# Reading a minibinder interface one substitution at a time

The target is a putative bacterial pterin-4-alpha-carbinolamine dehydratase, and the starting design is a 90-residue minibinder. Every structure and binding outcome here is computed, and none is measured.

Target sequence: MTREEFEPMLKELKGWEIKNDERLLKSYKFNDFKSSLKLANEIGELAERENHHPDLLVRWGELGIELWTHAVGGLTESDFILAAKIDKIKE

Starting design: MSREEFFEEIEEAYEEAKEEAESPNEAVFLYLAYFAVEVLGAFLLRGNMVELEYRGKSVEVDYDRSKLSPEELKEKLAEGFIALYELANS

Structure prediction before any mutation:
């Protein structure tokens, strides 16, 4: 995807950023142990339903998310669709 | 953390995960998450692989839920936790 193609989709997202025009990134922070785990589990279930799996870094009170499509080595519309669905989990 | 405490946490994490989980796959995920976050500090889920780090050492665990049963995943995780401790203390 080109920058012109993904810019409109990026505008619809909340707090995501693009790295090297190849990766879509977001992190969440929490003040407790179980909140990051709960979100990671919900994202994992969503990923199974969508058959599209983000990279997840899980720490105490923190969840990092990296989206990309391995088949193309970069971003596709599917990455932005999943990011939008992730945004709806936390609302 | 002592070897005894580390291995005790491996078993305790699974028992706690089983009590809270609504499915066998969730139980295995919570097992991974409770142990790795609480004892190791973090884990990375990348595709079908889990990466674990402890005291500058790392291991990778096959976490392909499409190919492995929850029981197989649980065993692979336990093996990975043990191997990581041995590597970090060798």
């Amino acid at each position: 995807m080109t920058r012109e193609e993904f810019e409109p989709m990026l505008k619809e997202l909340k707090g995501w950023e693009i790295k090297n025009d190849e990766r879509l990134l977001k992190s969440y922070k929490f003040n407790d142990f179980k909140s990051s785990l709960k979100l990671a589990n919900e994202i994992g279930e969503l990923a199974e339903r969508e058959n599209h799996h983000p990279d997840l870094l899980v720490r105490w009170g923190e969840l990092g998310i990296e989206l990309w499509t391995h088949a193309v080595g970069g971003l596709t519309e599917s990455d932005f669709i999943l990011a939008a669905k992730i945004d709806k989990i936390k609302e | 953390m002592s070897r005894e405490e580390f291995f005790e946490e491996i078993e305790e994490a699974y028992e706690e995960a089983k009590e809270e989980a609504e499915s066998p796959n969730e139980a295995v995920f919570l097992y991974l998450a409770y142990f790795a976050v609480e004892v190791l500090g973090a884990f990375l889920l990348r595709g079908n692989m889990v990466e674990l780090e402890y005291r500058g050492k790392s291991v990778e665990v096959d976490y392909d839920r499409s190919k492995l049963s929850p029981e197989e995943l649980k065993e692979k995780l336990a093996e990975g936790f043990i191997a990581l401790y041995e590597l970090a203390n060798s």

The binder lays its first strand alongside a target strand, with binder F43 and L45 making backbone hydrogen bonds to target V58 and L56. Its second helix covers a largely nonpolar patch around target F33, L37 and A40. At the edges, binder E20 forms a salt bridge with target K34, and binder R65 forms one with target E48.

Each variant is made from, and compared with, the best design so far, called the template. Substitutions always refer to the binder.

1. Binder A33, in the second helix, rests against target L37. What verdict would you give A33E? Unfavorable; predicted binding goes down. The glutamate still touches L37 and binder G47 gains a backbone hydrogen bond to target D55, but binder Y34 loses contact with target F33. A charged group is probably a poor fit beside a leucine.

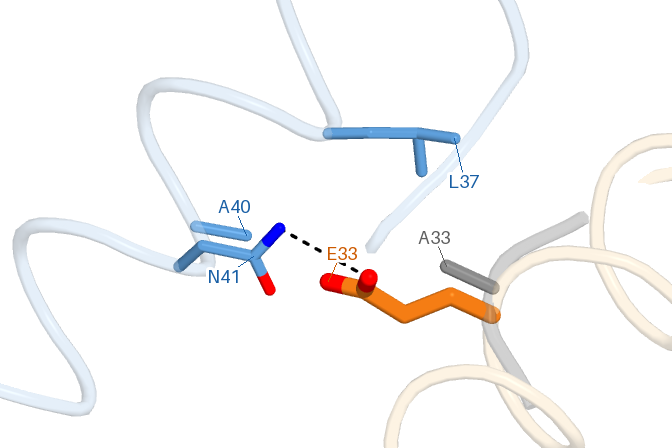
A33E is shown with target L37, A40 and N41, with the old side chain in gray, the new one in orange and the target's residues in blue. The close-ups each come from a single predicted structure, whose polar contacts are dashed; the discussion ignores those that don't recur across predictions.

2. Binder F43 packs against target V58 as well as pairing with its backbone. Suppose F43I were introduced: what would happen to binding? It is predicted to weaken sharply. Isoleucine keeps both contacts, but binder V37 loses target V58, R59 and W60. The ring may fill a space that keeps the neighboring helix seated.

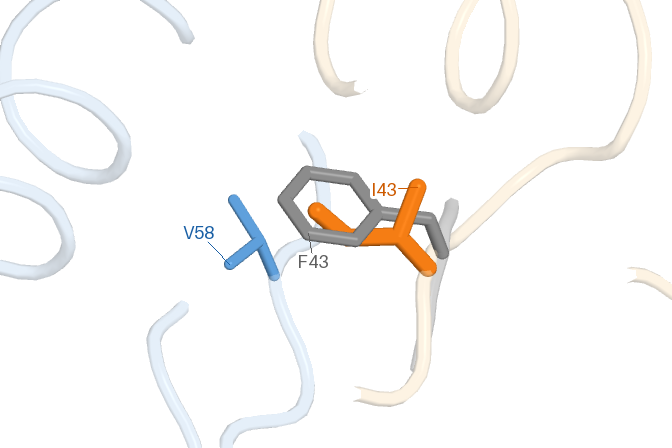
F43I is shown with target V58.

3. Further along the strand, binder L45 hydrogen-bonds to target L56 and packs against it. Is L45V expected to increase affinity? No; a decrease is expected. Both contacts survive, so they don't explain the drop. The shorter valine may simply fill the space less well.

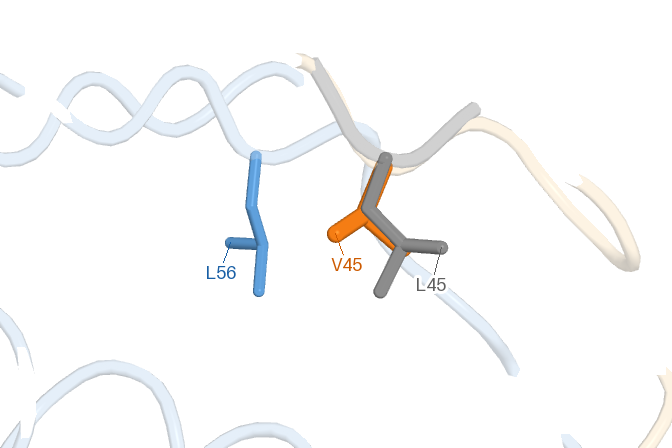
L45V is shown with target L56.

4. Between those two strand residues, binder L44 lies against target L57. How would you rate L44I? Neutral; predicted binding is about flat, and the template keeps its leucine. Isoleucine also meets L57, which suggests that either shape of this nonpolar side chain will serve.

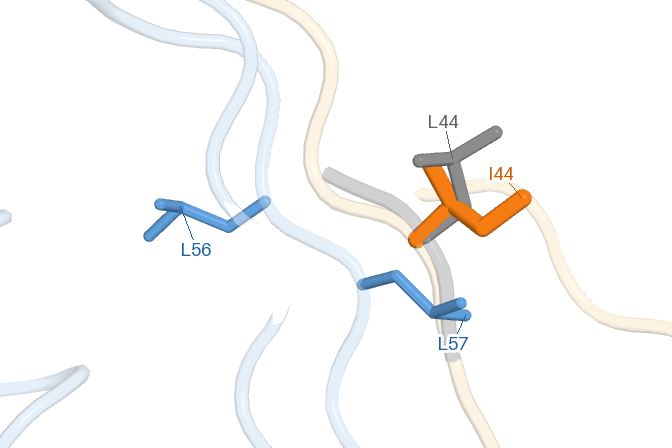
L44I is shown with target L56 and L57.

5. Binder R46, also on the strand, leans on target D55. What would happen with R46D? Binding is predicted to weaken. The new aspartate still touches D55, placing negative charges close together where arginine offered a positive one. Repulsion is a likely contributor.

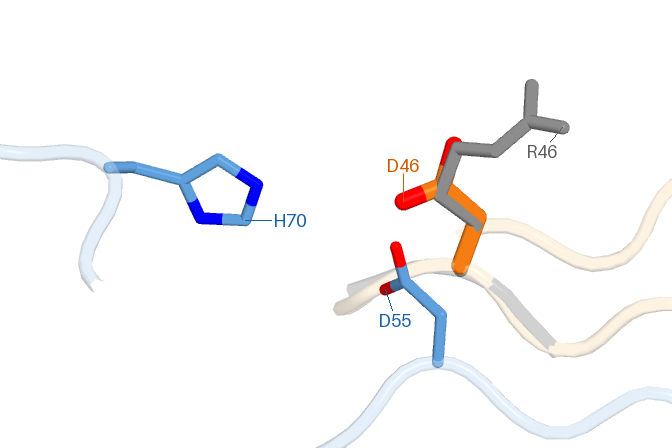
R46D is shown with target D55 and H70.

6. Back at binder L45, the partner of target L56, is L45F expected to raise affinity? No; a large decrease is expected. The hydrogen bond and packing remain, again leaving no clear explanation. With both a smaller and a larger side chain faring worse, the site appears sized for leucine.

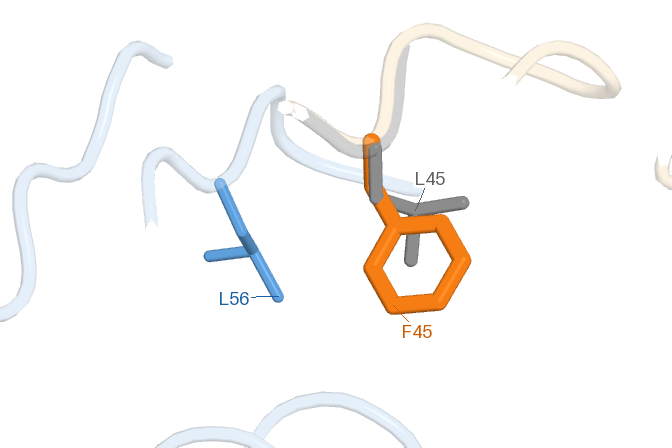
L45F is shown with target L56.

7. Binder A42 sits in the loop just before the strand and touches target R59. What is your verdict on A42N? Strongly unfavorable; predicted binding falls a long way. Asparagine still reaches R59, but binder E38 loses target F33. A larger, polar residue may disturb the turn that links helix to strand.

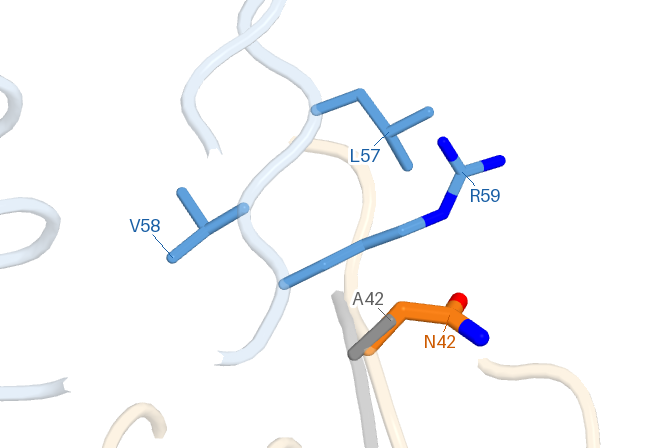
A42N is shown with target L57, V58 and R59.

8. In another loop, binder R65 packs against target E48 and makes a salt bridge with it. Suppose it became histidine, in R65H: how would binding respond? The prediction is that it weakens. Histidine only grazes E48 and the bridge is gone, probably because this side chain is shorter and mostly uncharged.

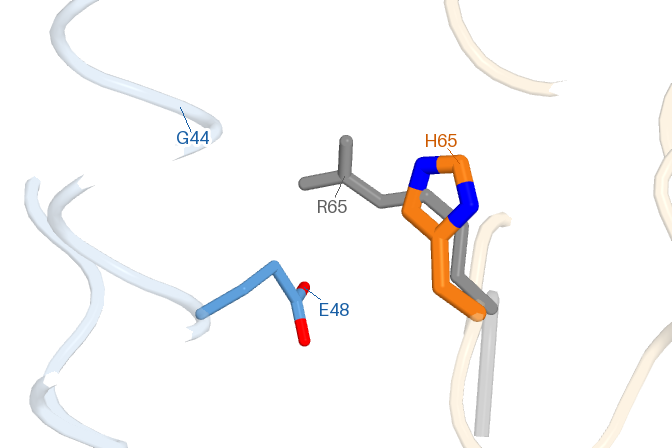
R65H is shown with target G44 and E48.

9. Binder F29, in the second helix, covers target A40 and N41. Is F29E expected to strengthen binding? No; a steep drop is expected. Glutamate just brushes N41, and the losses spread: binder Y34 leaves target L37, binder E38 leaves target F33, and the bridge from binder R65 to target E48 breaks. The ring seems to steady the whole arrangement.

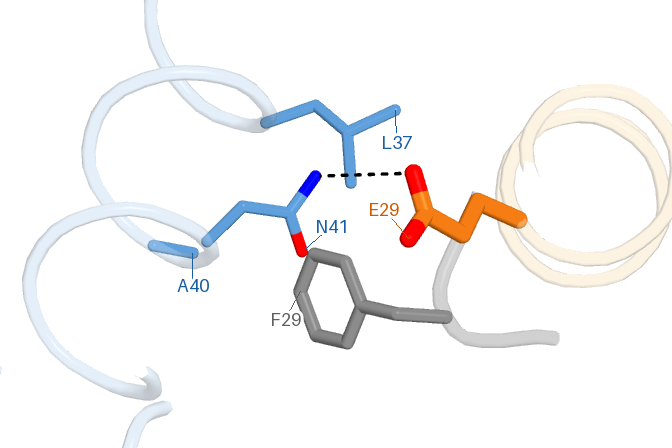
F29E is shown with target L37, A40 and N41.

10. Nearby, binder E26 makes only glancing contact with target N41. How would you judge E26K? Unfavorable; modeled binding goes down. Lysine finds no lasting partner on the target. So faint a contact hardly explains the result, though the charge reversal could matter within the binder's own helix.

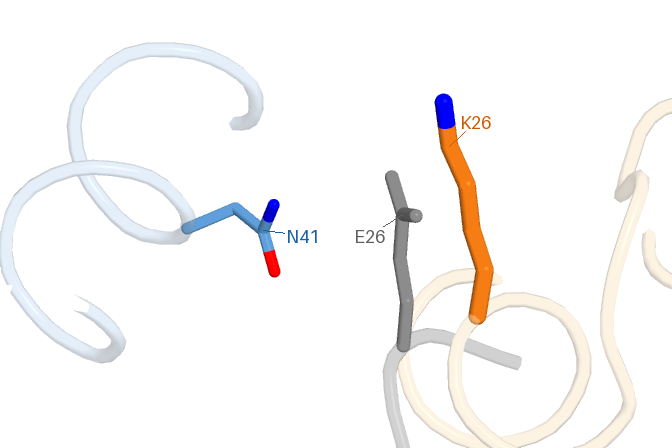
E26K is shown with target N41.

11. Binder R46 lies against target D55. What if R46Y were introduced? Binding is predicted to weaken greatly. Tyrosine still packs against D55, so the contacts say little. Both replacements here remove a positive charge beside an acid, but repulsion cannot be the whole story, since neutral tyrosine fares worse than aspartate.

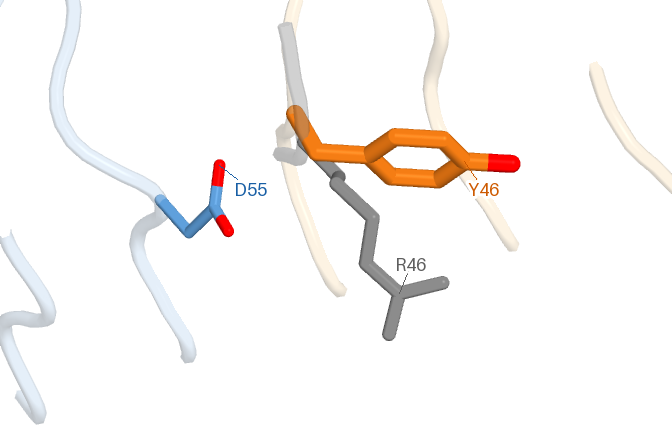
R46Y is shown with target D55.

12. Binder E38, late in the second helix, packs against target F33. Is E38K expected to increase affinity? Yes, an increase is expected, and this variant becomes the template. Lysine keeps the F33 contact, while binder E16 gains a salt bridge to target K34. Lysine's long carbon chain and positive tip may suit the aromatic ring better than a carboxylate does.

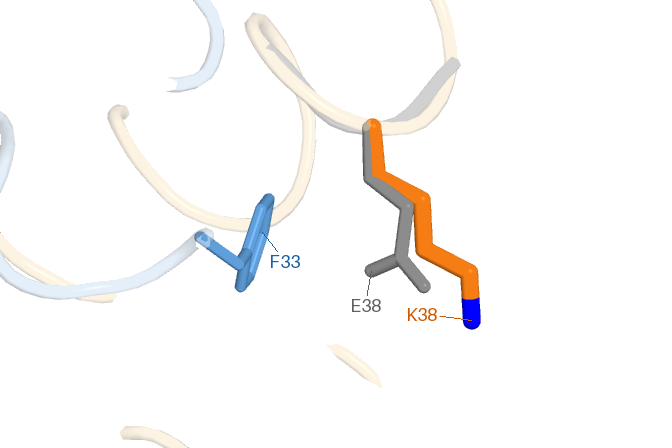
E38K is shown with target F33.

13. On the template carrying K38, binder A33 still sits against target L37. What verdict does A33F deserve? Very unfavorable; predicted binding drops sharply. The new ring reaches target F33, L37 and V58, and binder L30 picks up L37. However, binder V37 loses L37, binder R65 stops packing against target E48, and the bridge from binder E16 to target K34 disappears. The added bulk probably wedges the surfaces out of their fit.

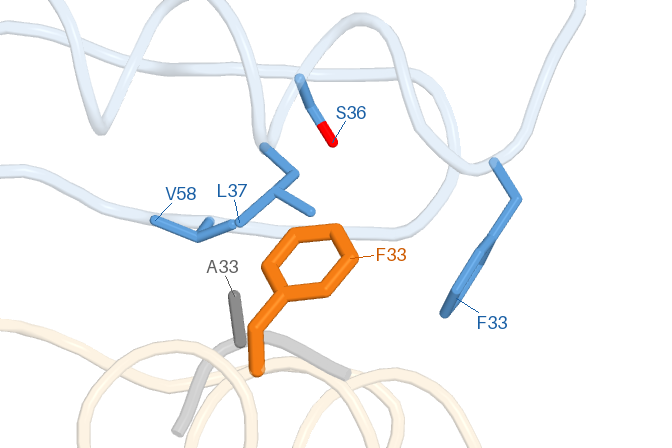
A33F is shown with target F33, S36, L37 and V58.

14. Binder F43 pairs with target V58 and packs against it. Suppose F43W were made: what would become of binding? It is predicted to be much weaker. No reliable bound arrangement emerges, so there are no new contacts to interpret. Tryptophan may be too large for the space.

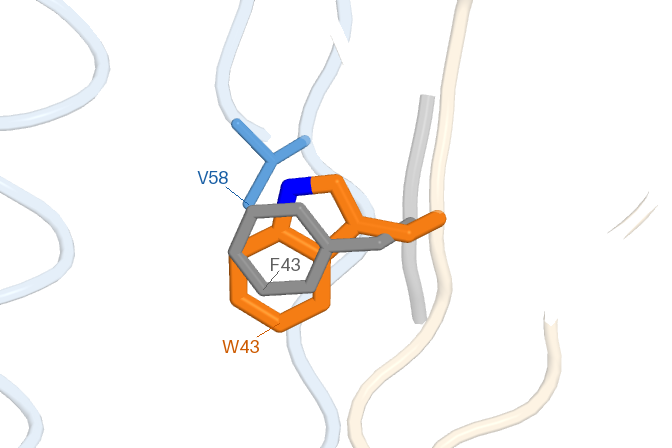
F43W is shown with target V58.

15. At the same position against target V58, is F43Y expected to improve affinity? No; a decrease is expected, though a smaller one than with isoleucine or tryptophan. Tyrosine keeps the hydrogen bond and the packing. Its ring likely preserves most of the fit, while its hydroxyl may be awkward in nonpolar surroundings.

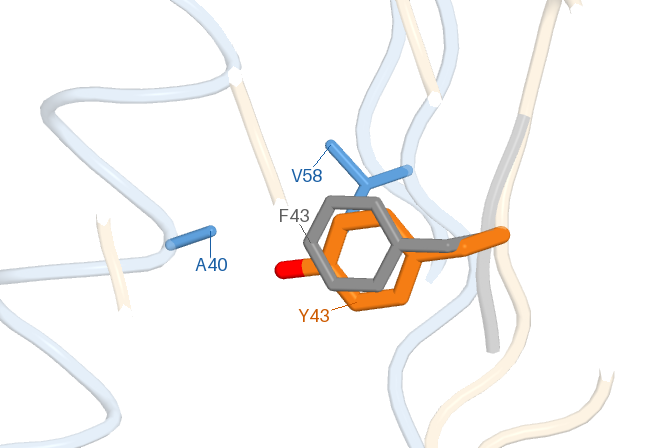
F43Y is shown with target A40 and V58.

16. Binder F29 lies over target A40 and N41. How would you call F29R? Strongly unfavorable; computed binding falls far. Arginine only skims target L37 and N41. Binder V37 loses L37, binder K38 loses target F33, and binder E16 loses its bridge to target K34. Either charge does badly here, suggesting that the nonpolar ring is what matters.

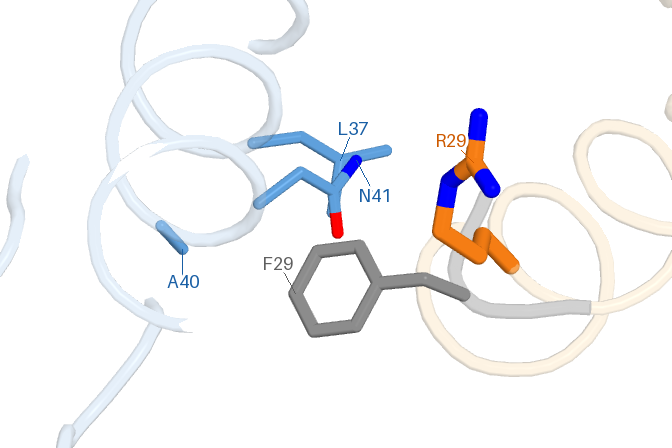
F29R is shown with target L37, A40 and N41.

17. Binder A33 touches target L37. What would A33M do to binding? It would be predicted to weaken. Methionine contacts target L37 and N41, and binder E26 gains a hydrogen bond to N41, but binder R65 stops packing against target E48. All three larger residues tried here do worse than alanine, which points to a lack of room.

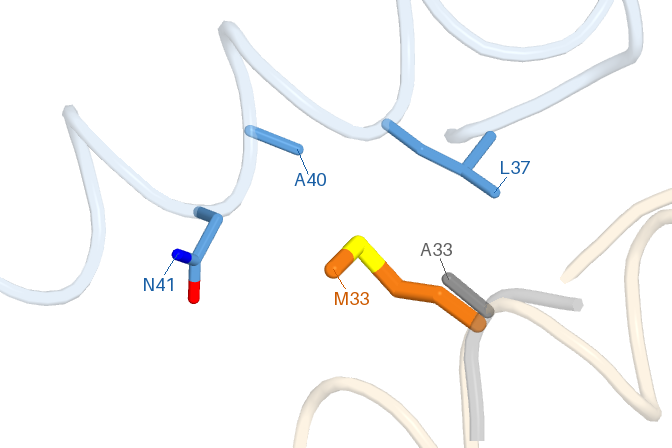
A33M is shown with target L37, A40 and N41.

18. The template's K38 rests on target F33. Is K38M expected to increase affinity? No; a decrease is expected. Methionine keeps that contact, but the bridge from binder E16 to target K34 is lost. Since lysine beats both an acidic and a neutral side chain, its positive charge likely contributes beyond simple packing.

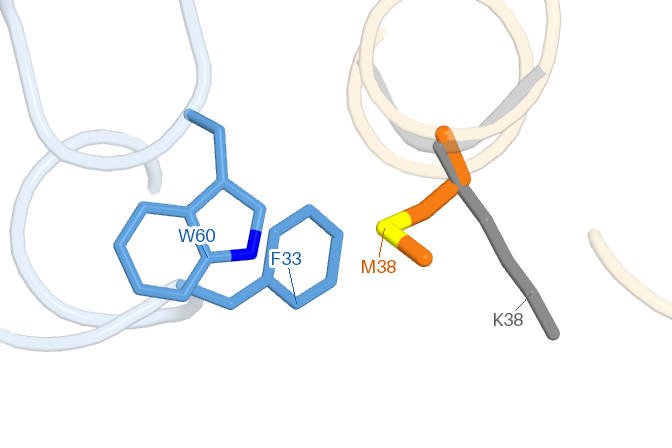
K38M is shown with target F33 and W60.

19. Binder Y34, in the second helix, packs against target F33 and L37. What verdict would you give Y34W? Favorable; predicted binding goes up, and this variant becomes the template. Tryptophan lies against target F33 and K34, while binder L30 now contacts target L37. The broader ring probably covers this patch better. The bridge from binder E16 to target K34 is lost, so it appears to be dispensable.

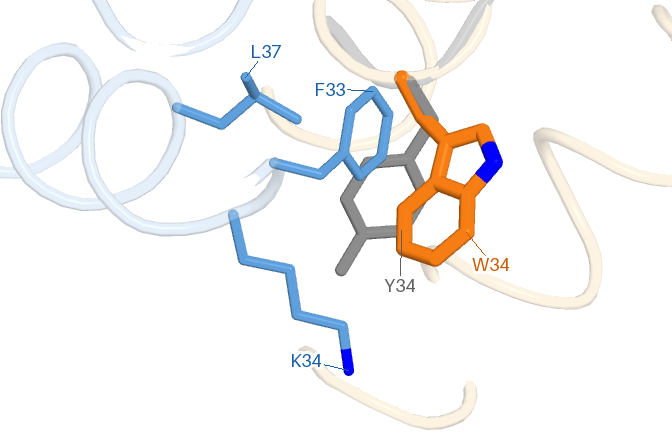
Y34W is shown with target F33, K34 and L37.

The best design carries E38K/Y34W. It is predicted to bind far better than the starting design, and its interface is modeled with confidence.

Final design: MSREEFFEEIEEAYEEAKEEAESPNEAVFLYLAWFAVKVLGAFLLRGNMVELEYRGKSVEVDYDRSKLSPEELKEKLAEGFIALYELANS

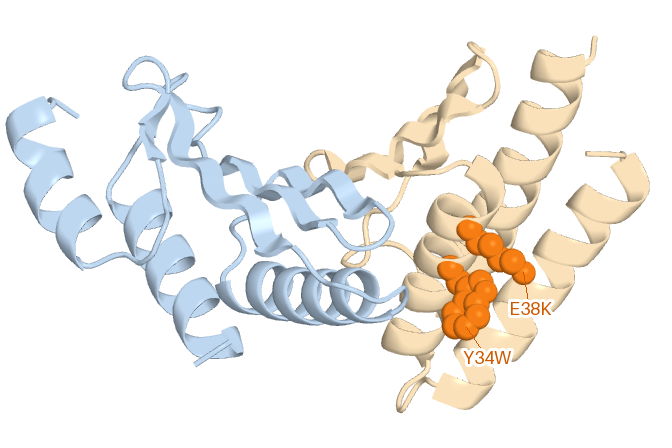
The final complex is shown with the target in pale blue, the binder in pale orange and the side chains that differ from the start as orange spheres.

So what does this target want from a binder? Along its strand, the predictions favor backbone pairing backed by well-fitted nonpolar side chains: binder F43 against target V58 and binder L45 against target L56. Between them, binder position 44 accepts leucine or isoleucine against target L57. In the preceding loop, alanine is favored over asparagine at binder position 42.

On the binder's second helix, the predictions favor phenylalanine at 29 over target A40 and N41, a small alanine at 33 against target L37, and tryptophan at 34 and lysine at 38 beside target F33. Binder L30 and V37, though never varied, complete this surface, with V37 reaching target F33, L37, V58, R59 and W60.

Around the edge, the predictions favor arginines at binder positions 46 and 65, which form salt bridges with target D55 and E48 in the final model, and glutamate over lysine at binder position 26. Binder E20, also untested, pairs with target K34 and K38.

The predictions argue against charge at binder position 29, bulk at 33, resizing the side chains at 43 and 45, and an acid facing target D55. They reward fit more than extra contacts, since a larger residue can touch more of the target and still lower predicted binding.